The target is the lineage-specific thermal regulator protein from Planctomycetota.

Target sequence: MSGFDADLWRGSLEMMVLSALADGPKYGYLIQARLKESSGEKLSLQAGTLYPILHRLEASKLVKARWDEGTGRRRKWYELTAAGRKQLTHQVREWHSFVECIRGVLGSAFEPGMNPA

Starting antibody Fv, numbered sequentially along each chain: VH: EVQLQESGPSLVKPSQTLSLTCSVTGDSRTLYDLSWIRKFPGNKLEYMGYIHKSGNTNYHPSLKSRISITRDTSKNQYYLQLNSVTTEDTATYYCASLWKGVWGAGTTVTVSS VL: DIVLTQSPATLSVTPGDSVSLSCRASQSVQELLHWYQQKSHESPRLLIKYADELESGIPSRFSGSGSGTDFTLSINSVETEDFGMYFCQQLESTPYTFGGGTKLEIK

In silico complex, binder last:
Amino acid sequence: MSGFDADLWRGSLEMMVLSALADGPKYGYLIQARLKESSGEKLSLQAGTLYPILHRLEASKLVKARWDEGTGRRRKWYELTAAGRKQLTHQVREWHSFVECIRGVLGSAFEPGMNPA
Amino acid sequence: EVQLQESGPSLVKPSQTLSLTCSVTGDSRTLYDLSWIRKFPGNKLEYMGYIHKSGNTNYHPSLKSRISITRDTSKNQYYLQLNSVTTEDTATYYCASLWKGVWGAGTTVTVSS
Amino acid sequence: DIVLTQSPATLSVTPGDSVSLSCRASQSVQELLHWYQQKSHESPRLLIKYADELESGIPSRFSGSGSGTDFTLSINSVETEDFGMYFCQQLESTPYTFGGGTKLEIK
Repeated sequence: MSGFDADLWRGSLEMMVLSALADGPKYGYLIQARLKESSGEKLSLQAGTLYPILHRLEASKLVKARWDEGTGRRRKWYELTAAGRKQLTHQVREWHSFVECIRGVLGSAFEPGMNPA
Repeated sequence: EVQLQESGPSLVKPSQTLSLTCSVTGDSRTLYDLSWIRKFPGNKLEYMGYIHKSGNTNYHPSLKSRISITRDTSKNQYYLQLNSVTTEDTATYYCASLWKGVWGAGTTVTVSS
Repeated sequence: DIVLTQSPATLSVTPGDSVSLSCRASQSVQELLHWYQQKSHESPRLLIKYADELESGIPSRFSGSGSGTDFTLSINSVETEDFGMYFCQQLESTPYTFGGGTKLEIK
């Protein structure tokens, strides 16, 4: 949880984990790596945060998992289901609408003279 | 895939600014950050910093006061500036995508009177 | 700063020997460690990504293992083209760091 306030991340973590799986199946540590890379080190999910999310997604059938022994050690792959891809699209649309709503509420406070550095 | 190529002067005088360019060709859609690394005589590698796709930068603390990494997205080029160089900045300079493990060919820069 | 310590500094072998190179991190880097080969006057060549994933196009005689703080690069049946420098590199936290290298040379 480095880089941003945890409260800012809370509502987006499932969407971000789903997004990390959009281009194919991954082990948990590869999900962590993808999020660090794509966010410029701003999103460093710890195992204690990531795996509860993955379990919840699996229980909701948005992600499926299987064990893979092809590299000489047993690791759990996670893969986005068709329902998971649909949920990702929905969550991205909802997030976009939320940002536009907040932009309207913030008004001039959101404008360039108030942009974060 | 992605290809990286450094260019710039091979000789810079002390106290001047070292300026290098990294040109990116190939499929750069998943290139999230671009790093600069240098290799000193004696084969020691030092990470200098990166610029992320978002525009955010990260600099090695020892260089923070004199380094600048920028980019021009329209030219698919990235730039390194290192101010106030000394002979200890003599090195081979690389641009790289460290997450992908892809490096440019390197350019040797000598700092000498 | 995470310090990566490679050992041995130099490893002298005959082609056909099998060897192991060590990289130890001063704190956990999880699986976020790459292995590179660098020959004289060349740029680093990625061999192993994320501790144990063989990069496409790299011969299967190369393999990686480890996680956390202790990592190993193994070369089964060294070939003459394998002589050169080997570096580990961590991506756990900035500043990203490299090991001091192991030189693999002909005996």

All structures and binding changes here were computed, not measured.

The first design carried light-chain Y50M, replacing a tyrosine that lay against the target's Leu30 and Ala33. Relative to the starting design, the edit greatly weakened the predicted association. The variant could not be placed reliably on the target; a flexible methionine may have been a poor substitute for a flat ring on this helix.

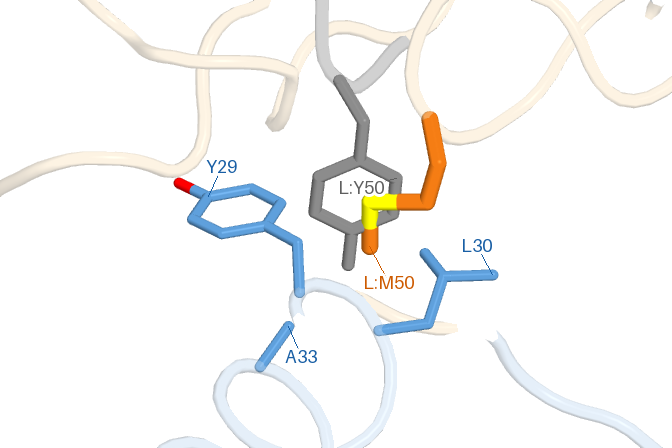
Light-chain Y50M, with the old side chain in gray, the new one in orange and target Tyr29, Leu30 and Ala33 in blue. In every panel, a dashed line is a polar contact in that particular model; a bond that most other predictions lack is treated as absent in the text.

Heavy-chain Y32K changed a CDR-H1 tyrosine that rested on target Glu37 and Ser38. The variant's predicted binding fell far short of the starting design's. Its pose was uncertain, but any attraction between lysine and Glu37 apparently did not make up for the ring.

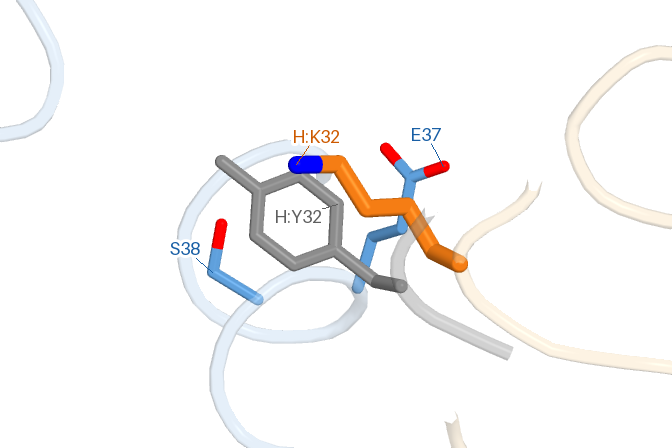
Heavy-chain Y32K with target Glu37 and Ser38.

Heavy-chain Y32V put valine in place of the same tyrosine. In the prediction, this seemed to hurt binding badly. No dependable pose emerged; valine may have been too short to cover the same surface.

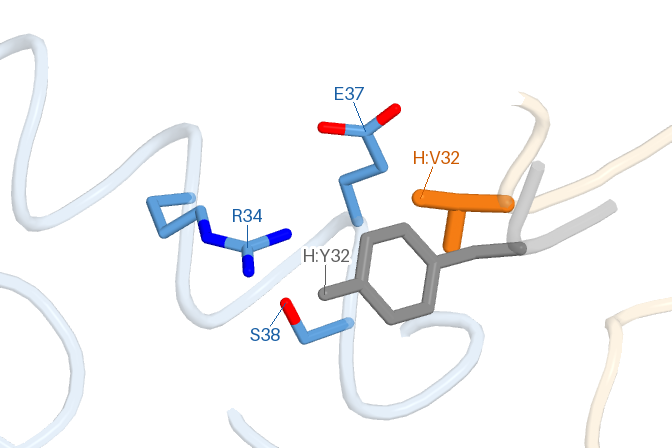
Heavy-chain Y32V with target Arg34, Glu37 and Ser38.

Heavy-chain D33Y replaced the neighboring aspartate, which had no consistent contact with the target. This variant was predicted to bind better and became the working design. The new tyrosine lay against target Glu37, Gly40 and Glu41 and hydrogen-bonded to Glu41, while several contacts shifted elsewhere. It probably helped both by filling space and by removing a negative charge near two glutamates.

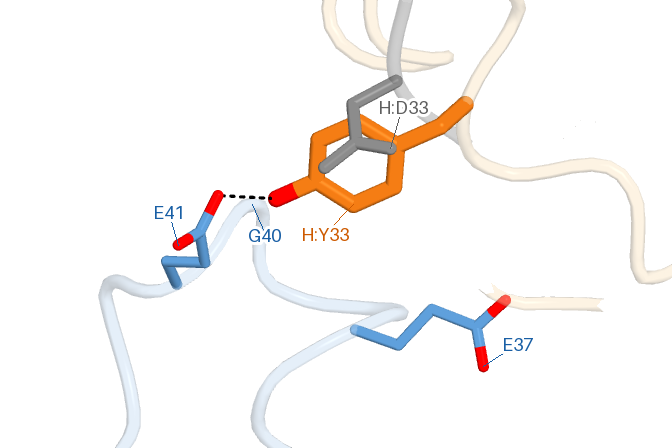
Heavy-chain D33Y with target Glu37, Gly40 and Glu41.

Light-chain L91D changed a CDR-L3 leucine that only grazed target Glu41. Relative to the working design, it sharply weakened the modelled association. The new contacts could not be trusted, though repulsion between aspartate and Glu41 was a plausible cause.

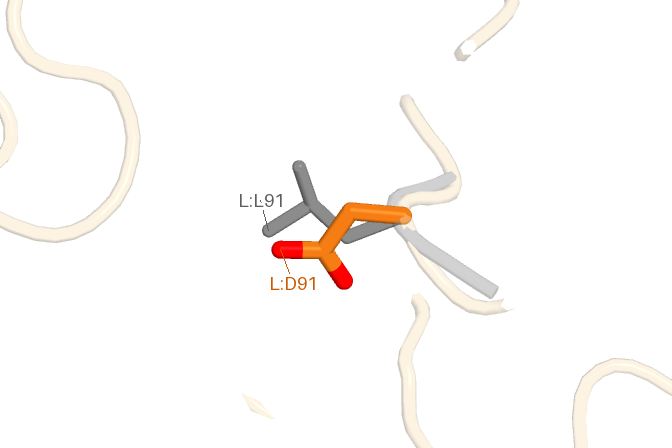
Light-chain L91D laid onto the earlier design's pose, with no target residue near enough to draw.

Heavy-chain Y32N replaced the tyrosine that now touched target Arg34 as well as Glu37 and Ser38. In predicted binding, the variant underperformed the working design by a wide margin. It had no well-defined placement, and a small polar amide presumably could not supply the ring's broad packing surface.

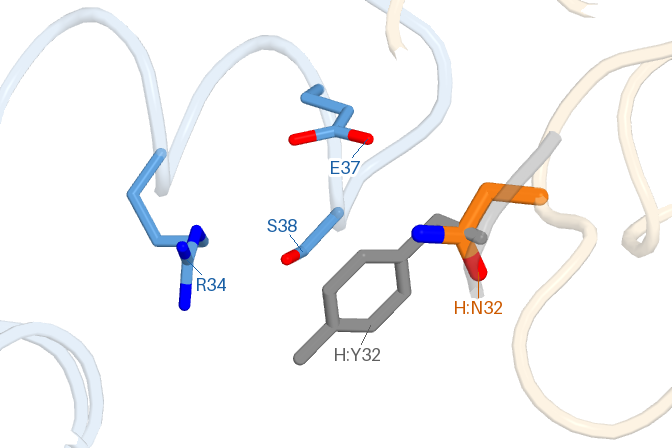
Heavy-chain Y32N with target Arg34, Glu37 and Ser38.

Heavy-chain H52D altered a CDR-H2 histidine that hydrogen-bonded to the backbone of target Glu37, Ser38 and Gly40, where a helix gave way to a loop. The edit seemed very damaging to computed binding. No reliable pose was found. Helix ends of this kind expose carbonyl oxygens, to which histidine can donate hydrogen bonds and a charged aspartate cannot, which may explain the loss.

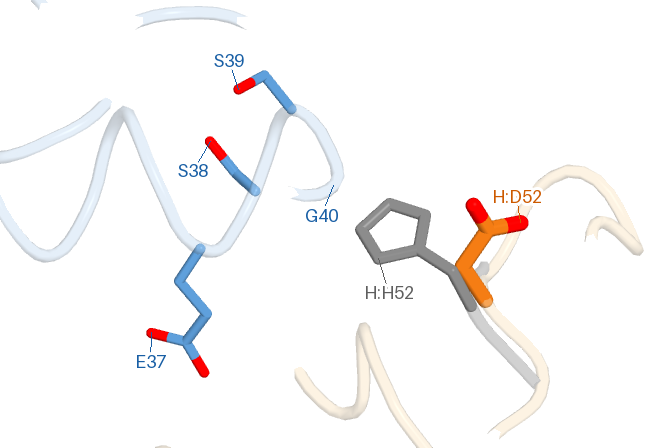
Heavy-chain H52D laid onto the earlier design's pose, with target Glu37, Ser38, Ser39 and Gly40.

Light-chain Y50H changed the CDR-L2 tyrosine, which by now covered target Tyr29, Leu30 and Ala33. The resulting interface was predicted to bind worse. Of the three, histidine kept only Leu30, and backbone hydrogen bonds gained elsewhere did not compensate. The smaller, more polar ring likely suited this hydrophobic patch less well.

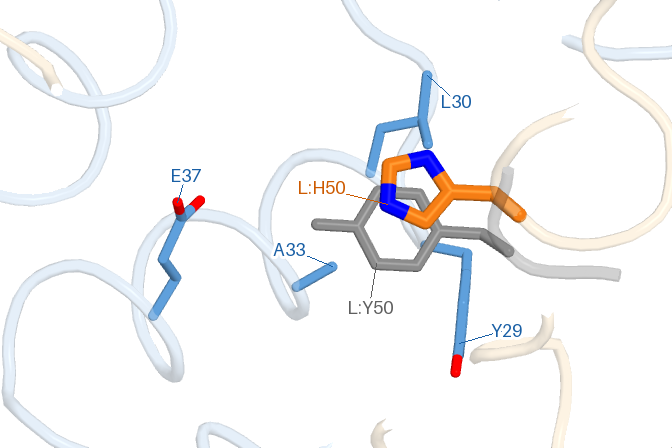
Light-chain Y50H with target Tyr29, Leu30, Ala33 and Glu37.

Heavy-chain Y50N replaced a CDR-H2 tyrosine that made only glancing contact with target Glu41. It strengthened the predicted association and was kept in the working design. Asparagine had no lasting target contact, but heavy-chain Tyr33 gained a hydrogen bond to the backbone of target Gly40. Removing a bulky neighbor may have let that tyrosine settle better.

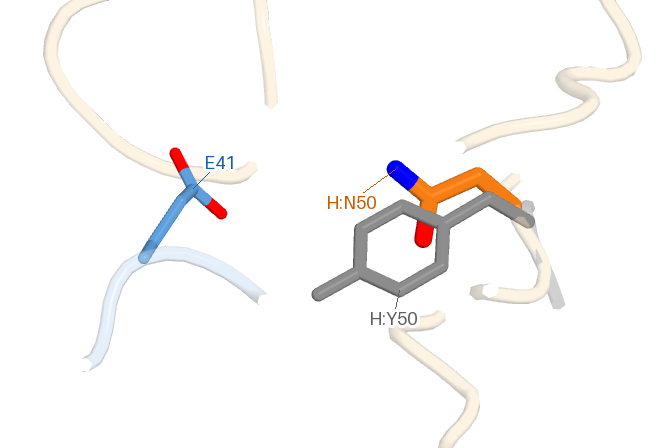
Heavy-chain Y50N with target Glu41.

Light-chain Y96F removed the hydroxyl from a CDR-L3 tyrosine that hydrogen-bonded to target Glu41. The variant's modelled binding underperformed that of the working design. Phenylalanine merely brushed Glu41, and heavy-chain Trp99 also lost its contact with that residue, suggesting that the hydroxyl helped hold the glutamate in place.

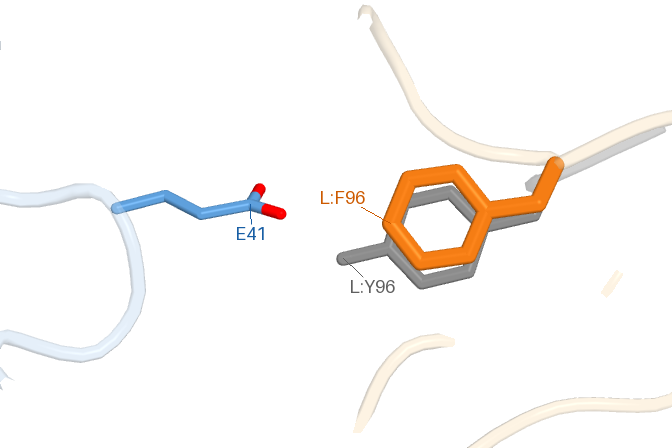
Light-chain Y96F with target Glu41.

Light-chain E31K reversed the charge of a CDR-L1 residue that leaned on target Tyr29 and made a backbone hydrogen bond to it. This seemed to help predicted binding, and the edit joined the working design. Lysine kept both contacts, while light-chain Asp52 gained a backbone hydrogen bond to target Arg75 and light-chain Glu53 came against target Tyr27. A positive charge may have steadied the acidic CDR-L2 loop, although the lysine's own contacts did not explain the gain.

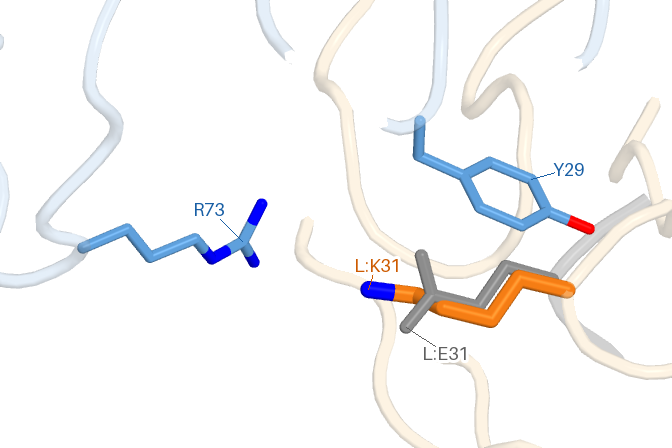
Light-chain E31K with target Tyr29 and Arg73.

Heavy-chain H52Y put a larger ring in place of the histidine bonded to the backbone of target Glu37, Ser38 and Gly40. The variant was predicted to bind far worse than the working design. Its position on the target was unresolved; tyrosine probably could not reproduce the histidine's compact hydrogen-bonding geometry.

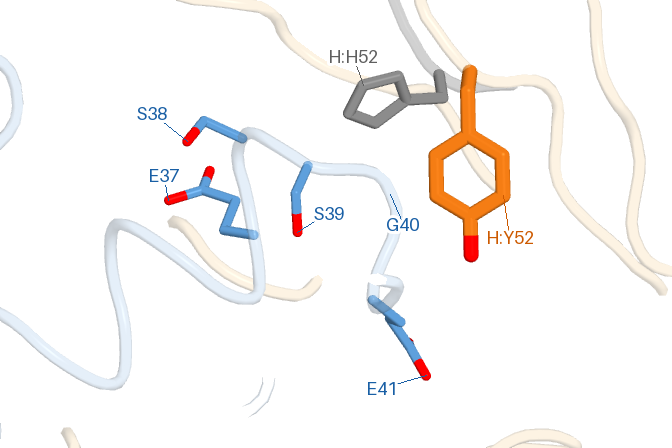
Heavy-chain H52Y with target Glu37, Ser38, Ser39, Gly40 and Glu41.

Heavy-chain W99H replaced the CDR-H3 tryptophan that spanned target Ala33, Lys36, Glu37 and Glu41. Relative to the working design, it weakened the computed association. Histidine reached only Glu37, and heavy-chain Tyr33 lost its hold on target Gly40. The broad indole likely both covered the helix and supported nearby contacts.

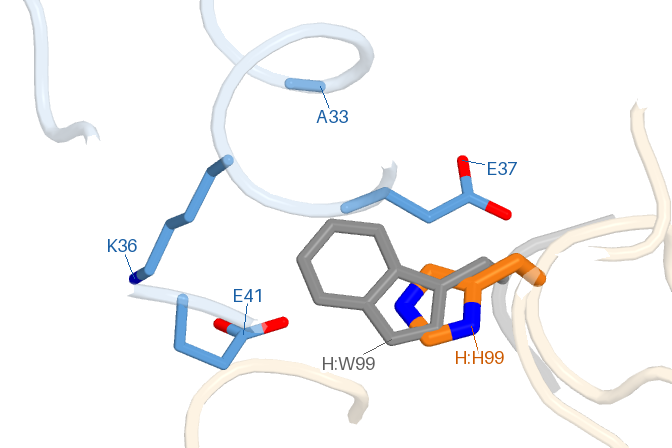
Heavy-chain W99H with target Ala33, Lys36, Glu37 and Glu41.

Heavy-chain Y33H changed the tyrosine that touched target Glu37, Gly40 and Glu41 and hydrogen-bonded to the latter two. The variant's predicted binding trailed the working design's. Histidine kept the Glu37 contact and the Glu41 hydrogen bond but no longer reached Gly40, so tyrosine's length appeared to matter.

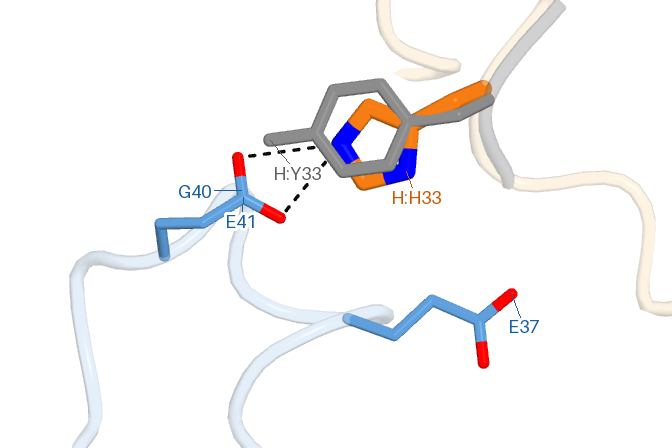
Heavy-chain Y33H with target Glu37, Gly40 and Glu41.

Heavy-chain Y32L substituted leucine for the tyrosine on target Arg34, Glu37 and Ser38. This seemed to hurt modelled binding severely. Leucine touched the same three residues, though heavy-chain Thr30 lost its contact with Arg34. The contacts hardly explained so large a drop, but together with lysine, valine and asparagine, the result suggested a need for tyrosine's ring or hydroxyl.

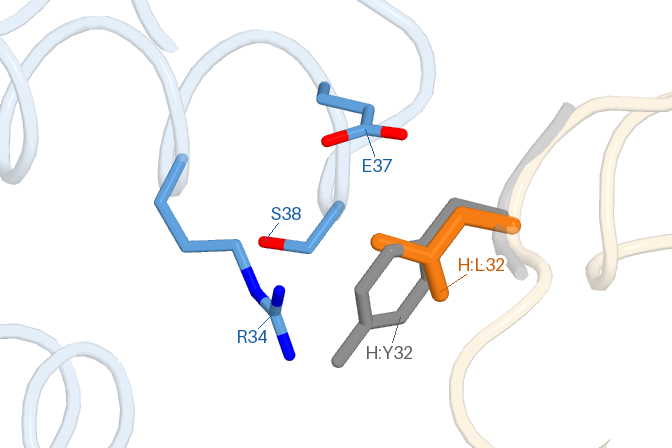
Heavy-chain Y32L with target Arg34, Glu37 and Ser38.

Light-chain L32F enlarged a CDR-L1 leucine that sat against target Tyr29 and Lys36. This interface was predicted to bind worse than the working design's. Yet phenylalanine kept both contacts, reached target Ala33 and added a backbone hydrogen bond to Tyr29. The contacts did not account for the loss; crowding was one possibility.

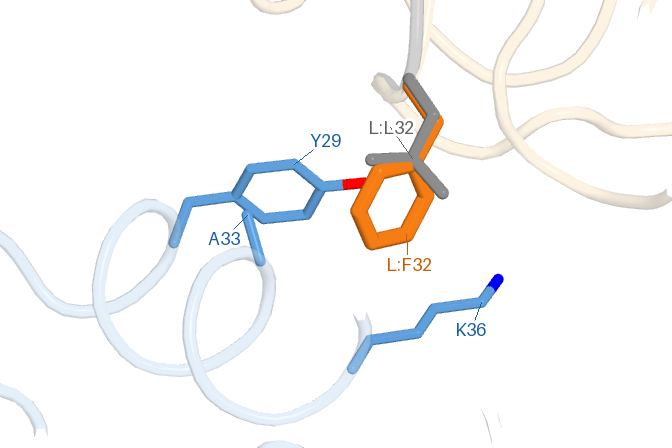
Light-chain L32F with target Tyr29, Ala33 and Lys36.

Heavy-chain T30Y replaced a CDR-H1 threonine that touched target Asp23 and Arg34. It did not appreciably alter the predicted association and was not carried forward. Tyrosine kept only the Asp23 contact, suggesting that this position's contact with Arg34 contributed little.

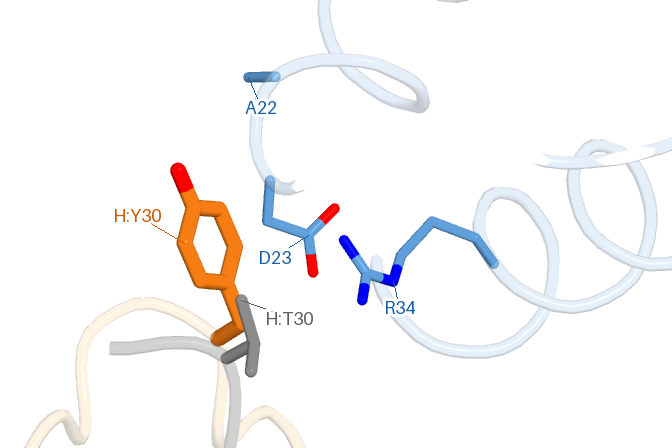
Heavy-chain T30Y with target Ala22, Asp23 and Arg34.

Light-chain Y50F removed the hydroxyl from the tyrosine covering target Tyr29, Leu30 and Ala33. The variant's predicted binding paralleled that of the working design, which stayed unchanged. Phenylalanine kept all three contacts. Given the methionine and histidine results, the six-membered aromatic ring was probably what counted.

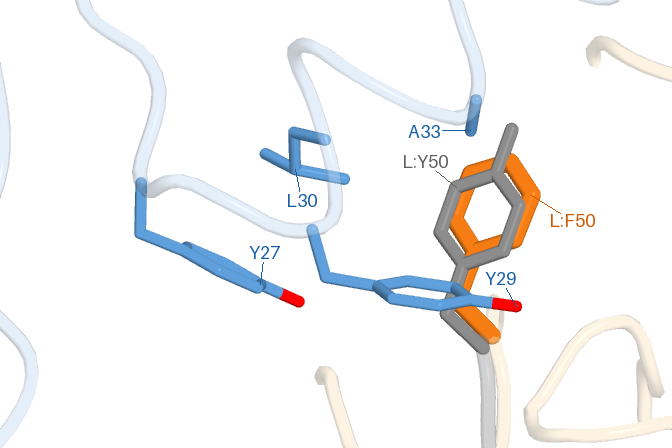
Light-chain Y50F with target Tyr27, Tyr29, Leu30 and Ala33.

The best design combined heavy-chain D33Y+Y50N with light-chain E31K. It was predicted to bind far better than the starting design, and its interface was modelled with confidence.

Final design: VH: EVQLQESGPSLVKPSQTLSLTCSVTGDSRTLYYLSWIRKFPGNKLEYMGNIHKSGNTNYHPSLKSRISITRDTSKNQYYLQLNSVTTEDTATYYCASLWKGVWGAGTTVTVSS VL: DIVLTQSPATLSVTPGDSVSLSCRASQSVQKLLHWYQQKSHESPRLLIKYADELESGIPSRFSGSGSGTDFTLSINSVETEDFGMYFCQQLESTPYTFGGGTKLEIK

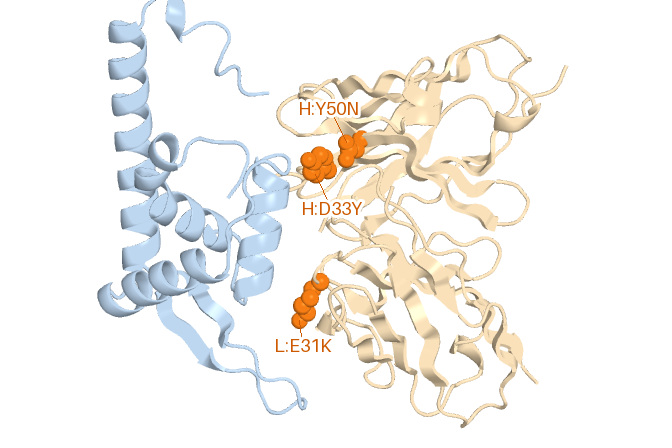
The whole final complex, with the target in pale blue, the binder in pale orange and side chains that differ from the start as orange spheres.

Overall, the predictions favored aromatic cover along the target helix from Tyr29 to Ser39: tyrosine or phenylalanine at light-chain 50, tryptophan at heavy-chain 99 and, above all, tyrosine at heavy-chain 32. At the helix end and the following loop they favored well-placed hydrogen-bond donors, with heavy-chain His52 on the target backbone, heavy-chain Tyr33 reaching target Gly40 and Glu41, and light-chain Tyr96 also on Glu41. Asparagine at heavy-chain 50 and lysine at light-chain 31 appeared to help indirectly. Light-chain Asp52 and Glu92 formed salt bridges with target Arg75 and Lys36, respectively, but were never varied.

The predictions argued against acidic side chains at heavy-chain 33 and 52 or light-chain 91, against replacing the large contact rings with histidine or nonaromatic residues, and against extra bulk at heavy-chain 52 or light-chain 32.